The target is Sex-regulated protein janus-A from Gamasina.

Target sequence: MDSVPDCKLDSGRNRYVLIKIYVNNDEENGRYIVRGSSLAPDHKTIFEGEEEALKKLGVECDCCGGGYVVLTPEDKEVRVFGISQFFGMADHSKAVAILEKKYPGHSVSASNEVTDQKINRSSIRPDKMP

Starting nanobody, numbered sequentially along the chain: DVQLQASGGGSVQAGGSLRLSCVASQNILNIAILGWYRQVPGSQRERVALIHLGYPKYAGSVEGRFTISRDNAKNSIYLQMNNLKPEDSAVYYCRAEGKGTYWGQGTQVTVSS

Every structure and binding outcome here is computed rather than measured.

The first step makes the nanobody replacements p.His52Lys and p.Lys57Arg in CDR2 and p.Gly98Leu in CDR3. His52 hydrogen-bonds to the target's Cys63 backbone and rests against its Phe87, Lys57 forms a salt bridge with target Glu51, and Gly98 grazes target Asp91. The variant is a better predicted binder and becomes the parent sequence.

Lys52 lies against target Cys64 and hydrogen-bonds to the Phe87 backbone, while Arg57 keeps the salt bridge and also bonds to the target's Cys61 backbone. Leu98 finds no stable partner, and binder Glu97 gains a salt bridge with target Lys20. Long hydrogen-bond donors may suit the exposed backbone here, although no single replacement can be credited.

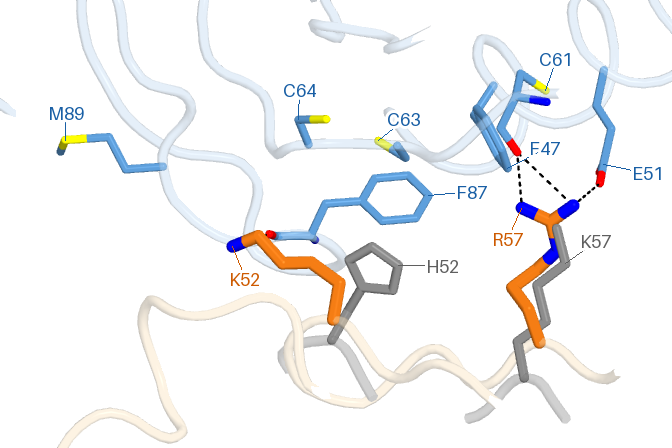
p.His52Lys and p.Lys57Arg near target Glu51, Cys61, Cys64 and Phe87, with old side chains gray, new ones orange and target residues blue. The close-ups each come from a single predicted structure, whose polar contacts are dashed; the discussion ignores those that don't recur across predictions.

The next step, p.Leu53Asn, changes a CDR2 leucine that leans on target Phe87. It is predicted to weaken binding greatly, so leucine stays. No reliable complex emerges, and the loss of nonpolar contact is only a possible explanation, specific to this parent sequence.

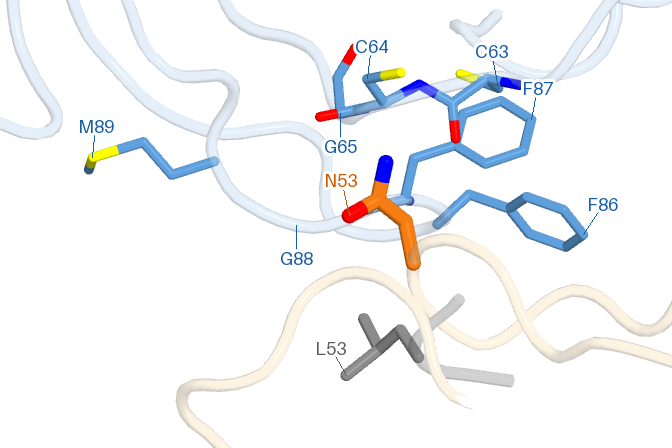
p.Leu53Asn, laid onto the earlier pose, near target Phe86, Phe87 and Gly88.

In CDR1, p.Ile33Gln replaces an isoleucine that sits against target Cys64. The calculation favors this replacement, and it is carried forward. Gln33 hydrogen-bonds to the target's Cys63 backbone, while binder Glu97 loses its salt bridge with target Lys20. An amide may suit this strand because it can pair with backbone groups, which isoleucine's side chain cannot do.

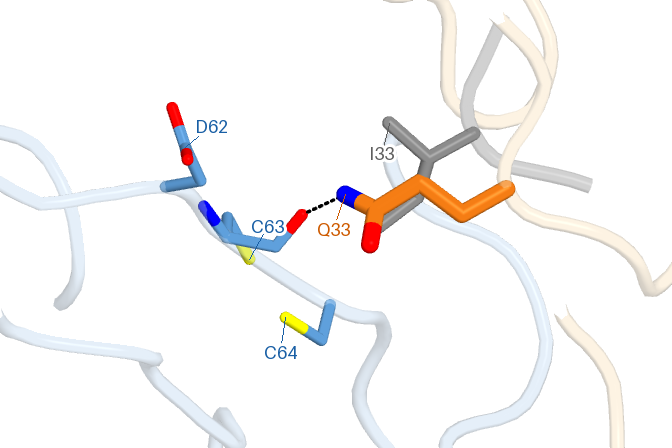
p.Ile33Gln beside target Asp62, Cys63 and Cys64.

With p.Leu53Phe, the following step changes the leucine now touching target Phe86 and Phe87. It is predicted to boost binding and joins the parent sequence. Phe53 spreads across target Gln85, Phe87 and Gly88. This broader coverage of the loop may offset the loss of the Gln33 hydrogen bond and of binder Lys99's contact with target Asp91.

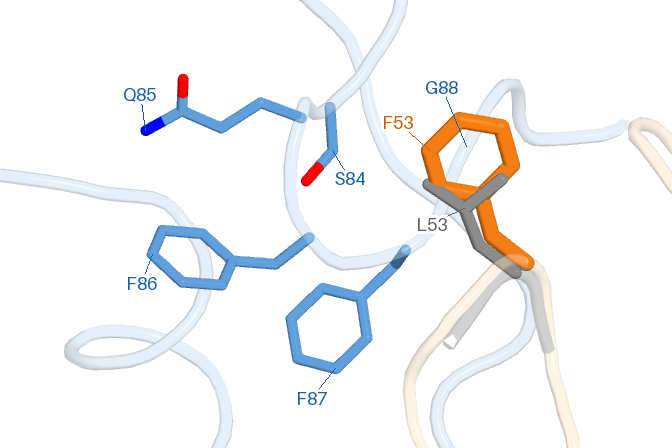
p.Leu53Phe beside target Gln85, Phe86, Phe87 and Gly88.

Next come p.Gln33Met, p.Lys52Ile and p.Thr101Lys. Gln33 only brushes target Asp62 to Cys64, Lys52 touches target Cys64 and bonds to the Phe87 and Met89 backbone, and Thr101 in CDR3 has no lasting contact. The combination underperforms badly in silico and is dropped.

Met33 meets target Asp62 and Cys64, Ile52 meets target Cys63, and Lys101 forms a salt bridge with target Glu28. However, the Lys52 hydrogen bonds disappear, as do binder Arg57's links to target Cys61 and Asp62. These polar losses probably outweigh the gains.

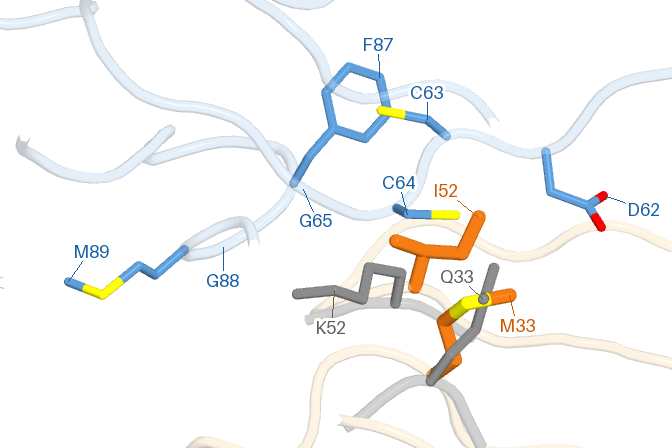
p.Lys52Ile and p.Gln33Met near target Asp62, Cys63, Cys64 and Phe87.

Another step pairs p.Lys52Phe with p.Phe53Leu, changing the lysine bonded to the target's Phe87 and Met89 backbone and the ring covering the same loop. The result is a far poorer predicted binder and is set aside. It cannot be placed confidently on the target. Since earlier parent sequences carry Leu53, suspicion falls mainly on Phe52, whose side chain cannot donate hydrogen bonds.

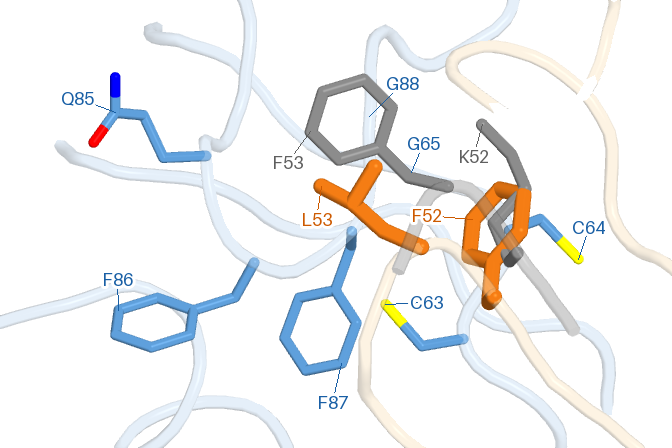
p.Lys52Phe and p.Phe53Leu near target Cys64, Gln85, Phe87 and Gly88.

The replacements p.Lys52Tyr and p.Tyr55Phe alter that same loop-bonded lysine and a CDR2 tyrosine resting on target Phe87. They are strongly disfavored by the calculation, and the parent sequence stands.

Tyr52 bonds to the target's Cys63 backbone and touches its Phe87, while Phe55 contacts target Lys44 and Phe87. The nanobody shifts, parting its framework Arg47 from target Glu27 and its Arg57 from target Cys61 and Asp62. The new rings may fit only at the cost of those polar links.

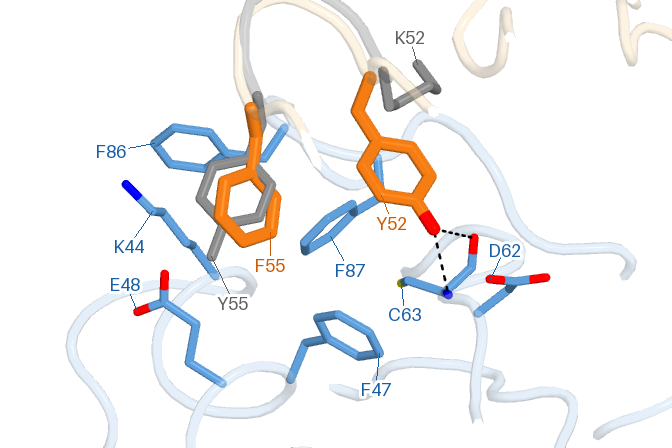
p.Lys52Tyr and p.Tyr55Phe near target Lys44, Cys63 and Phe87, with the old binder laid onto the new pose.

The next step combines p.Phe53Ile, p.Tyr55Asp and p.Arg57Leu. Both old rings touch target Phe87, and Arg57 pairs with target Glu51 and Asp62 and bonds to the Cys61 backbone. The changes are predicted to diminish binding sharply and are not kept. There is no dependable pose, but removing aromatic surface while making CDR2 more negative beside an acidic patch is a plausible cause.

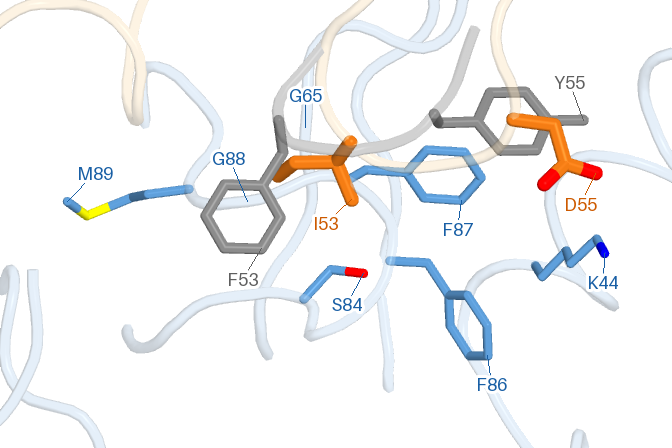
p.Phe53Ile and p.Tyr55Asp, laid onto the earlier pose, near target Lys44, Phe86 and Phe87.

Also in CDR2 are p.Leu50Glu, p.Gly54Tyr and p.Tyr55Phe. Leu50 lies against target Asp62, Gly54 skims target Phe86, and Tyr55 contacts target Phe87. In silico, the variant greatly underperforms the parent sequence, which is retained. Its placement is uncertain. Glu50 may repel target Asp62, and a bulky residue at 54 may restrict a backbone shape that glycine allows.

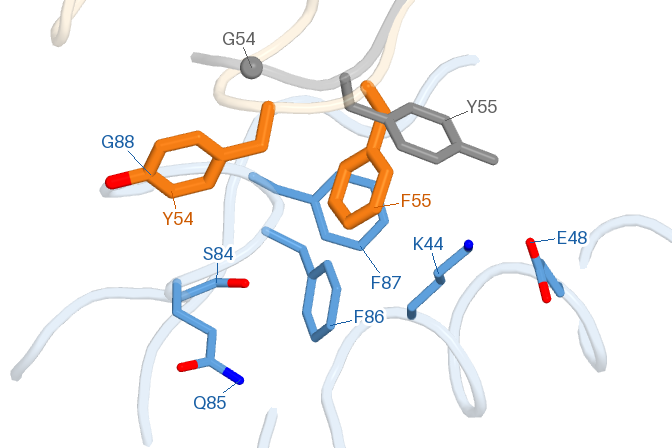
p.Tyr55Phe and p.Gly54Tyr, laid onto the earlier pose, near target Lys44, Phe86 and Phe87.

The set p.Leu50Ile, p.Lys52Glu and p.Phe53Ile changes the leucine on target Asp62 and the lysine and ring that engage the target's Phe87 loop. The calculation heavily disfavors it, and it is discarded. No convincing complex is found. One likely factor is that glutamate cannot replace lysine as a donor to backbone carbonyls.

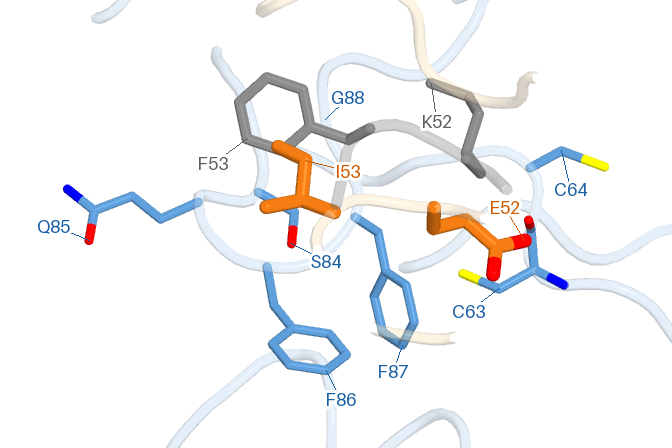
p.Lys52Glu and p.Phe53Ile near target Cys64, Phe87 and Gly88.

Then p.Phe53Asn and p.Pro56Ile are made together. Phe53 covers target Gln85, Phe87 and Gly88, whereas Pro56 makes no consistent contact. The pair is predicted to strengthen binding and enters the parent sequence.

Asn53 touches target Phe87 and Gly88, and Ile56 has no steady partner, but their neighbors rearrange. Binder Gly54 forms a backbone-to-backbone hydrogen bond with target Phe86. Binder Tyr55 now bonds to target Asp62 and the Cys61 backbone, which Arg57 releases. Because Asn53 alone fares badly in an earlier parent sequence, removing the rigid proline may let CDR2 settle differently, though this step does not isolate that effect.

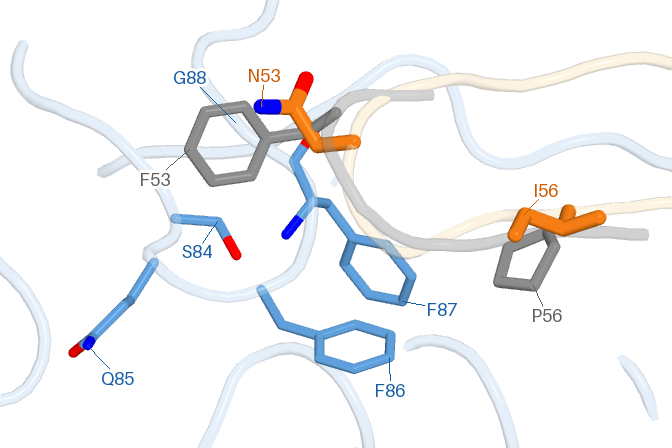
p.Phe53Asn and p.Pro56Ile with target Gln85, Phe86, Phe87 and Gly88.

The following step introduces p.Ala32Pro, p.Lys52Thr and p.Lys99Val. Ala32 in CDR1 has no regular partner, and Lys52 engages target Cys64 and the Met89 backbone. Lys99 in CDR3 forms a salt bridge with target Asp91 and a hydrogen bond with target Ser93. This is a much poorer predicted binder and is not carried forward.

Pro32 contacts target Cys64, Gly65, Gly88 and Met89, but Thr52 disengages and Val99 scarcely reaches the target. The pose moves, breaking binder Arg47's salt bridge with target Glu27. The new packing apparently cannot replace the lysines' reach and charge.

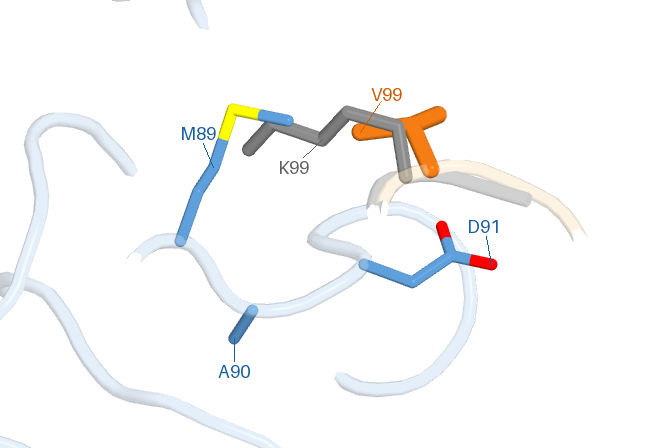
p.Lys99Val near target Met89, Ala90 and Asp91, with the old binder laid onto the new pose.

With p.Leu50Tyr and p.Leu98Arg, a step changes the leucine against target Asp62 and another that lightly touches target Asp91 and Lys94. The pair is predicted to weaken binding severely, leaving the parent sequence unchanged. No trustworthy contacts are available to explain this, although Arg98 could be repelled by target Lys94.

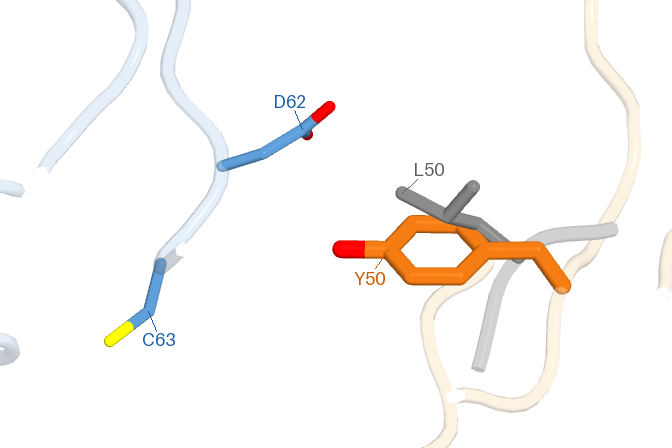
p.Leu50Tyr beside target Asp62 and Cys63.

Next are p.Tyr55Gly and p.Arg57Lys. Tyr55 now nestles among target Phe47, Asp62, Cys63 and Phe87 while bonding to the strand, and Arg57 pairs with target Glu51. The variant is strongly disfavored by the calculation and dropped. It has no well-defined pose. Lys57 reaches target Glu51 in the starting design, so losing the tyrosine is the likelier cause.

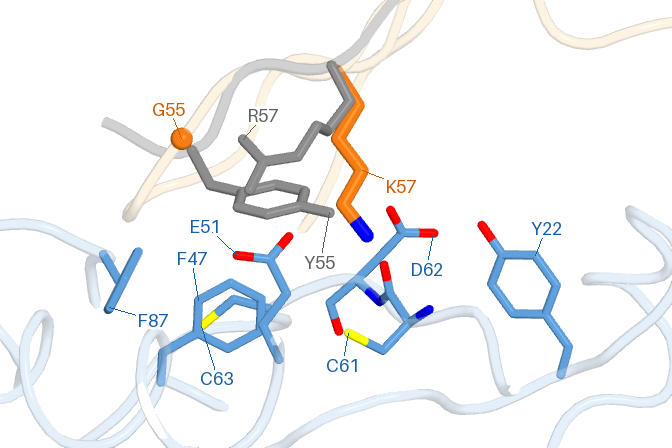
p.Tyr55Gly and p.Arg57Lys, laid onto the earlier pose, near target Phe47, Glu51, Asp62 and Phe87.

The replacements p.Asn53Gln and p.Tyr55Leu lengthen the amide lying on target Phe87 and Gly88 and exchange the tyrosine bonded to target Cys61 and Asp62. Together they are predicted to diminish binding greatly, and neither is kept. The bound arrangement is unresolved, but leucine lacks the ring and hydroxyl that probably secure position 55.

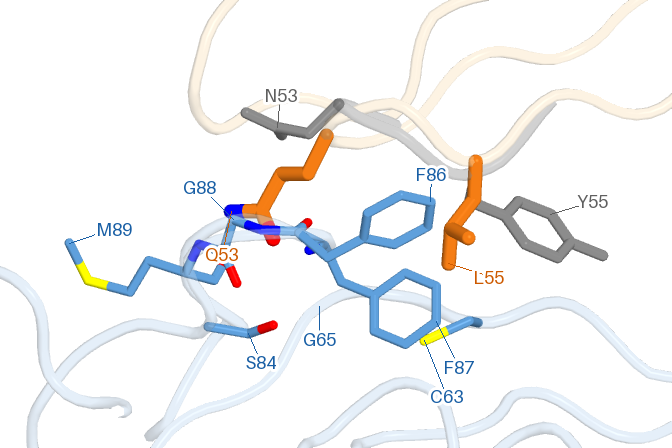
p.Tyr55Leu and p.Asn53Gln, laid onto the earlier pose, near target Cys63, Phe87 and Gly88.

A further step brings together p.Leu50Tyr, p.Gly54Thr and p.Tyr55Gln. Leu50 touches target Asp62, Gly54 bonds to the target's Phe86 backbone, and Tyr55 spans the target's Phe47, Phe87 and Cys61 to Cys63 strand. The variant underperforms by a wide margin in silico and is set aside.

Tyr50 bonds to the target's Cys63 backbone, and Thr54 adds packing and hydrogen bonding with target Phe86. Gln55 lies on target Phe86 and Phe87, without the contacts to Phe47 and the strand. The added hydrogen bonds seem not to compensate for vacating the tyrosine's site.

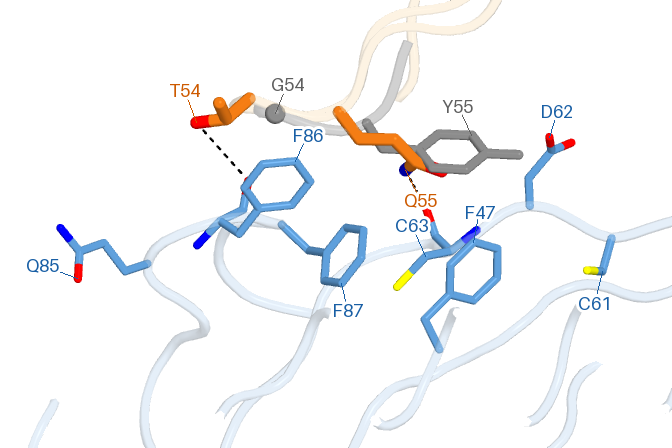
p.Tyr55Gln and p.Gly54Thr near target Phe47, Asp62, Phe86 and Phe87.

The best design overall is a far better predicted binder than the start, with a confidently modelled interface. It carries p.Ile33Gln, p.His52Lys, p.Leu53Asn, p.Pro56Ile, p.Lys57Arg and p.Gly98Leu.

Final sequence: DVQLQASGGGSVQAGGSLRLSCVASQNILNIAQLGWYRQVPGSQRERVALIKNGYIRYAGSVEGRFTISRDNAKNSIYLQMNNLKPEDSAVYYCRAELKGTYWGQGTQVTVSS

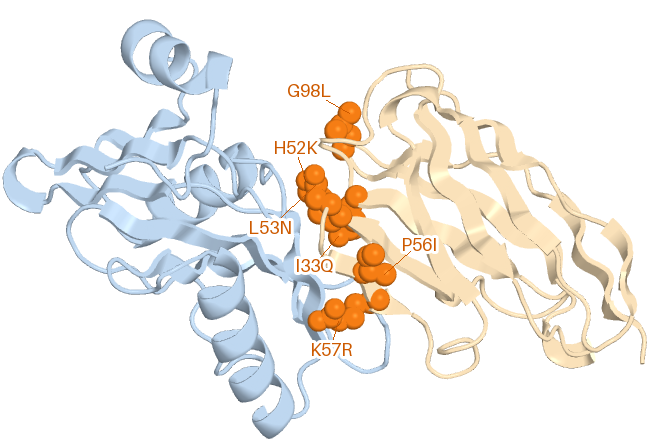
The final complex, with the target pale blue, the binder pale orange and side chains that differ from the start as orange spheres.

Against this target, the predictions favor a CDR2 that spans the target's Cys61 to Cys64 strand and its Phe86 to Met89 loop. They prefer lysine at binder position 52, reaching the loop's backbone, and tyrosine at 55, combining aromatic packing with hydrogen bonds to the strand. Leu50 and a small Gly54 accompany them. Position 53 depends on context: phenylalanine is favored alongside Pro56, while asparagine is favored only in the design that also has Ile56.

Around this core, the favored design meets acidic residues with long, positive side chains. Binder Arg47 pairs with target Glu27 and Asp62, Arg57 with target Glu51, and Lys99 with target Asp91, while binder Arg95 and Tyr37 also engage target Glu27. The predictions disfavor variants that remove Lys52 or Tyr55 or put acidic residues into CDR2, though these lessons come from combined replacements. They also argue against gaining new contacts at the expense of this polar network.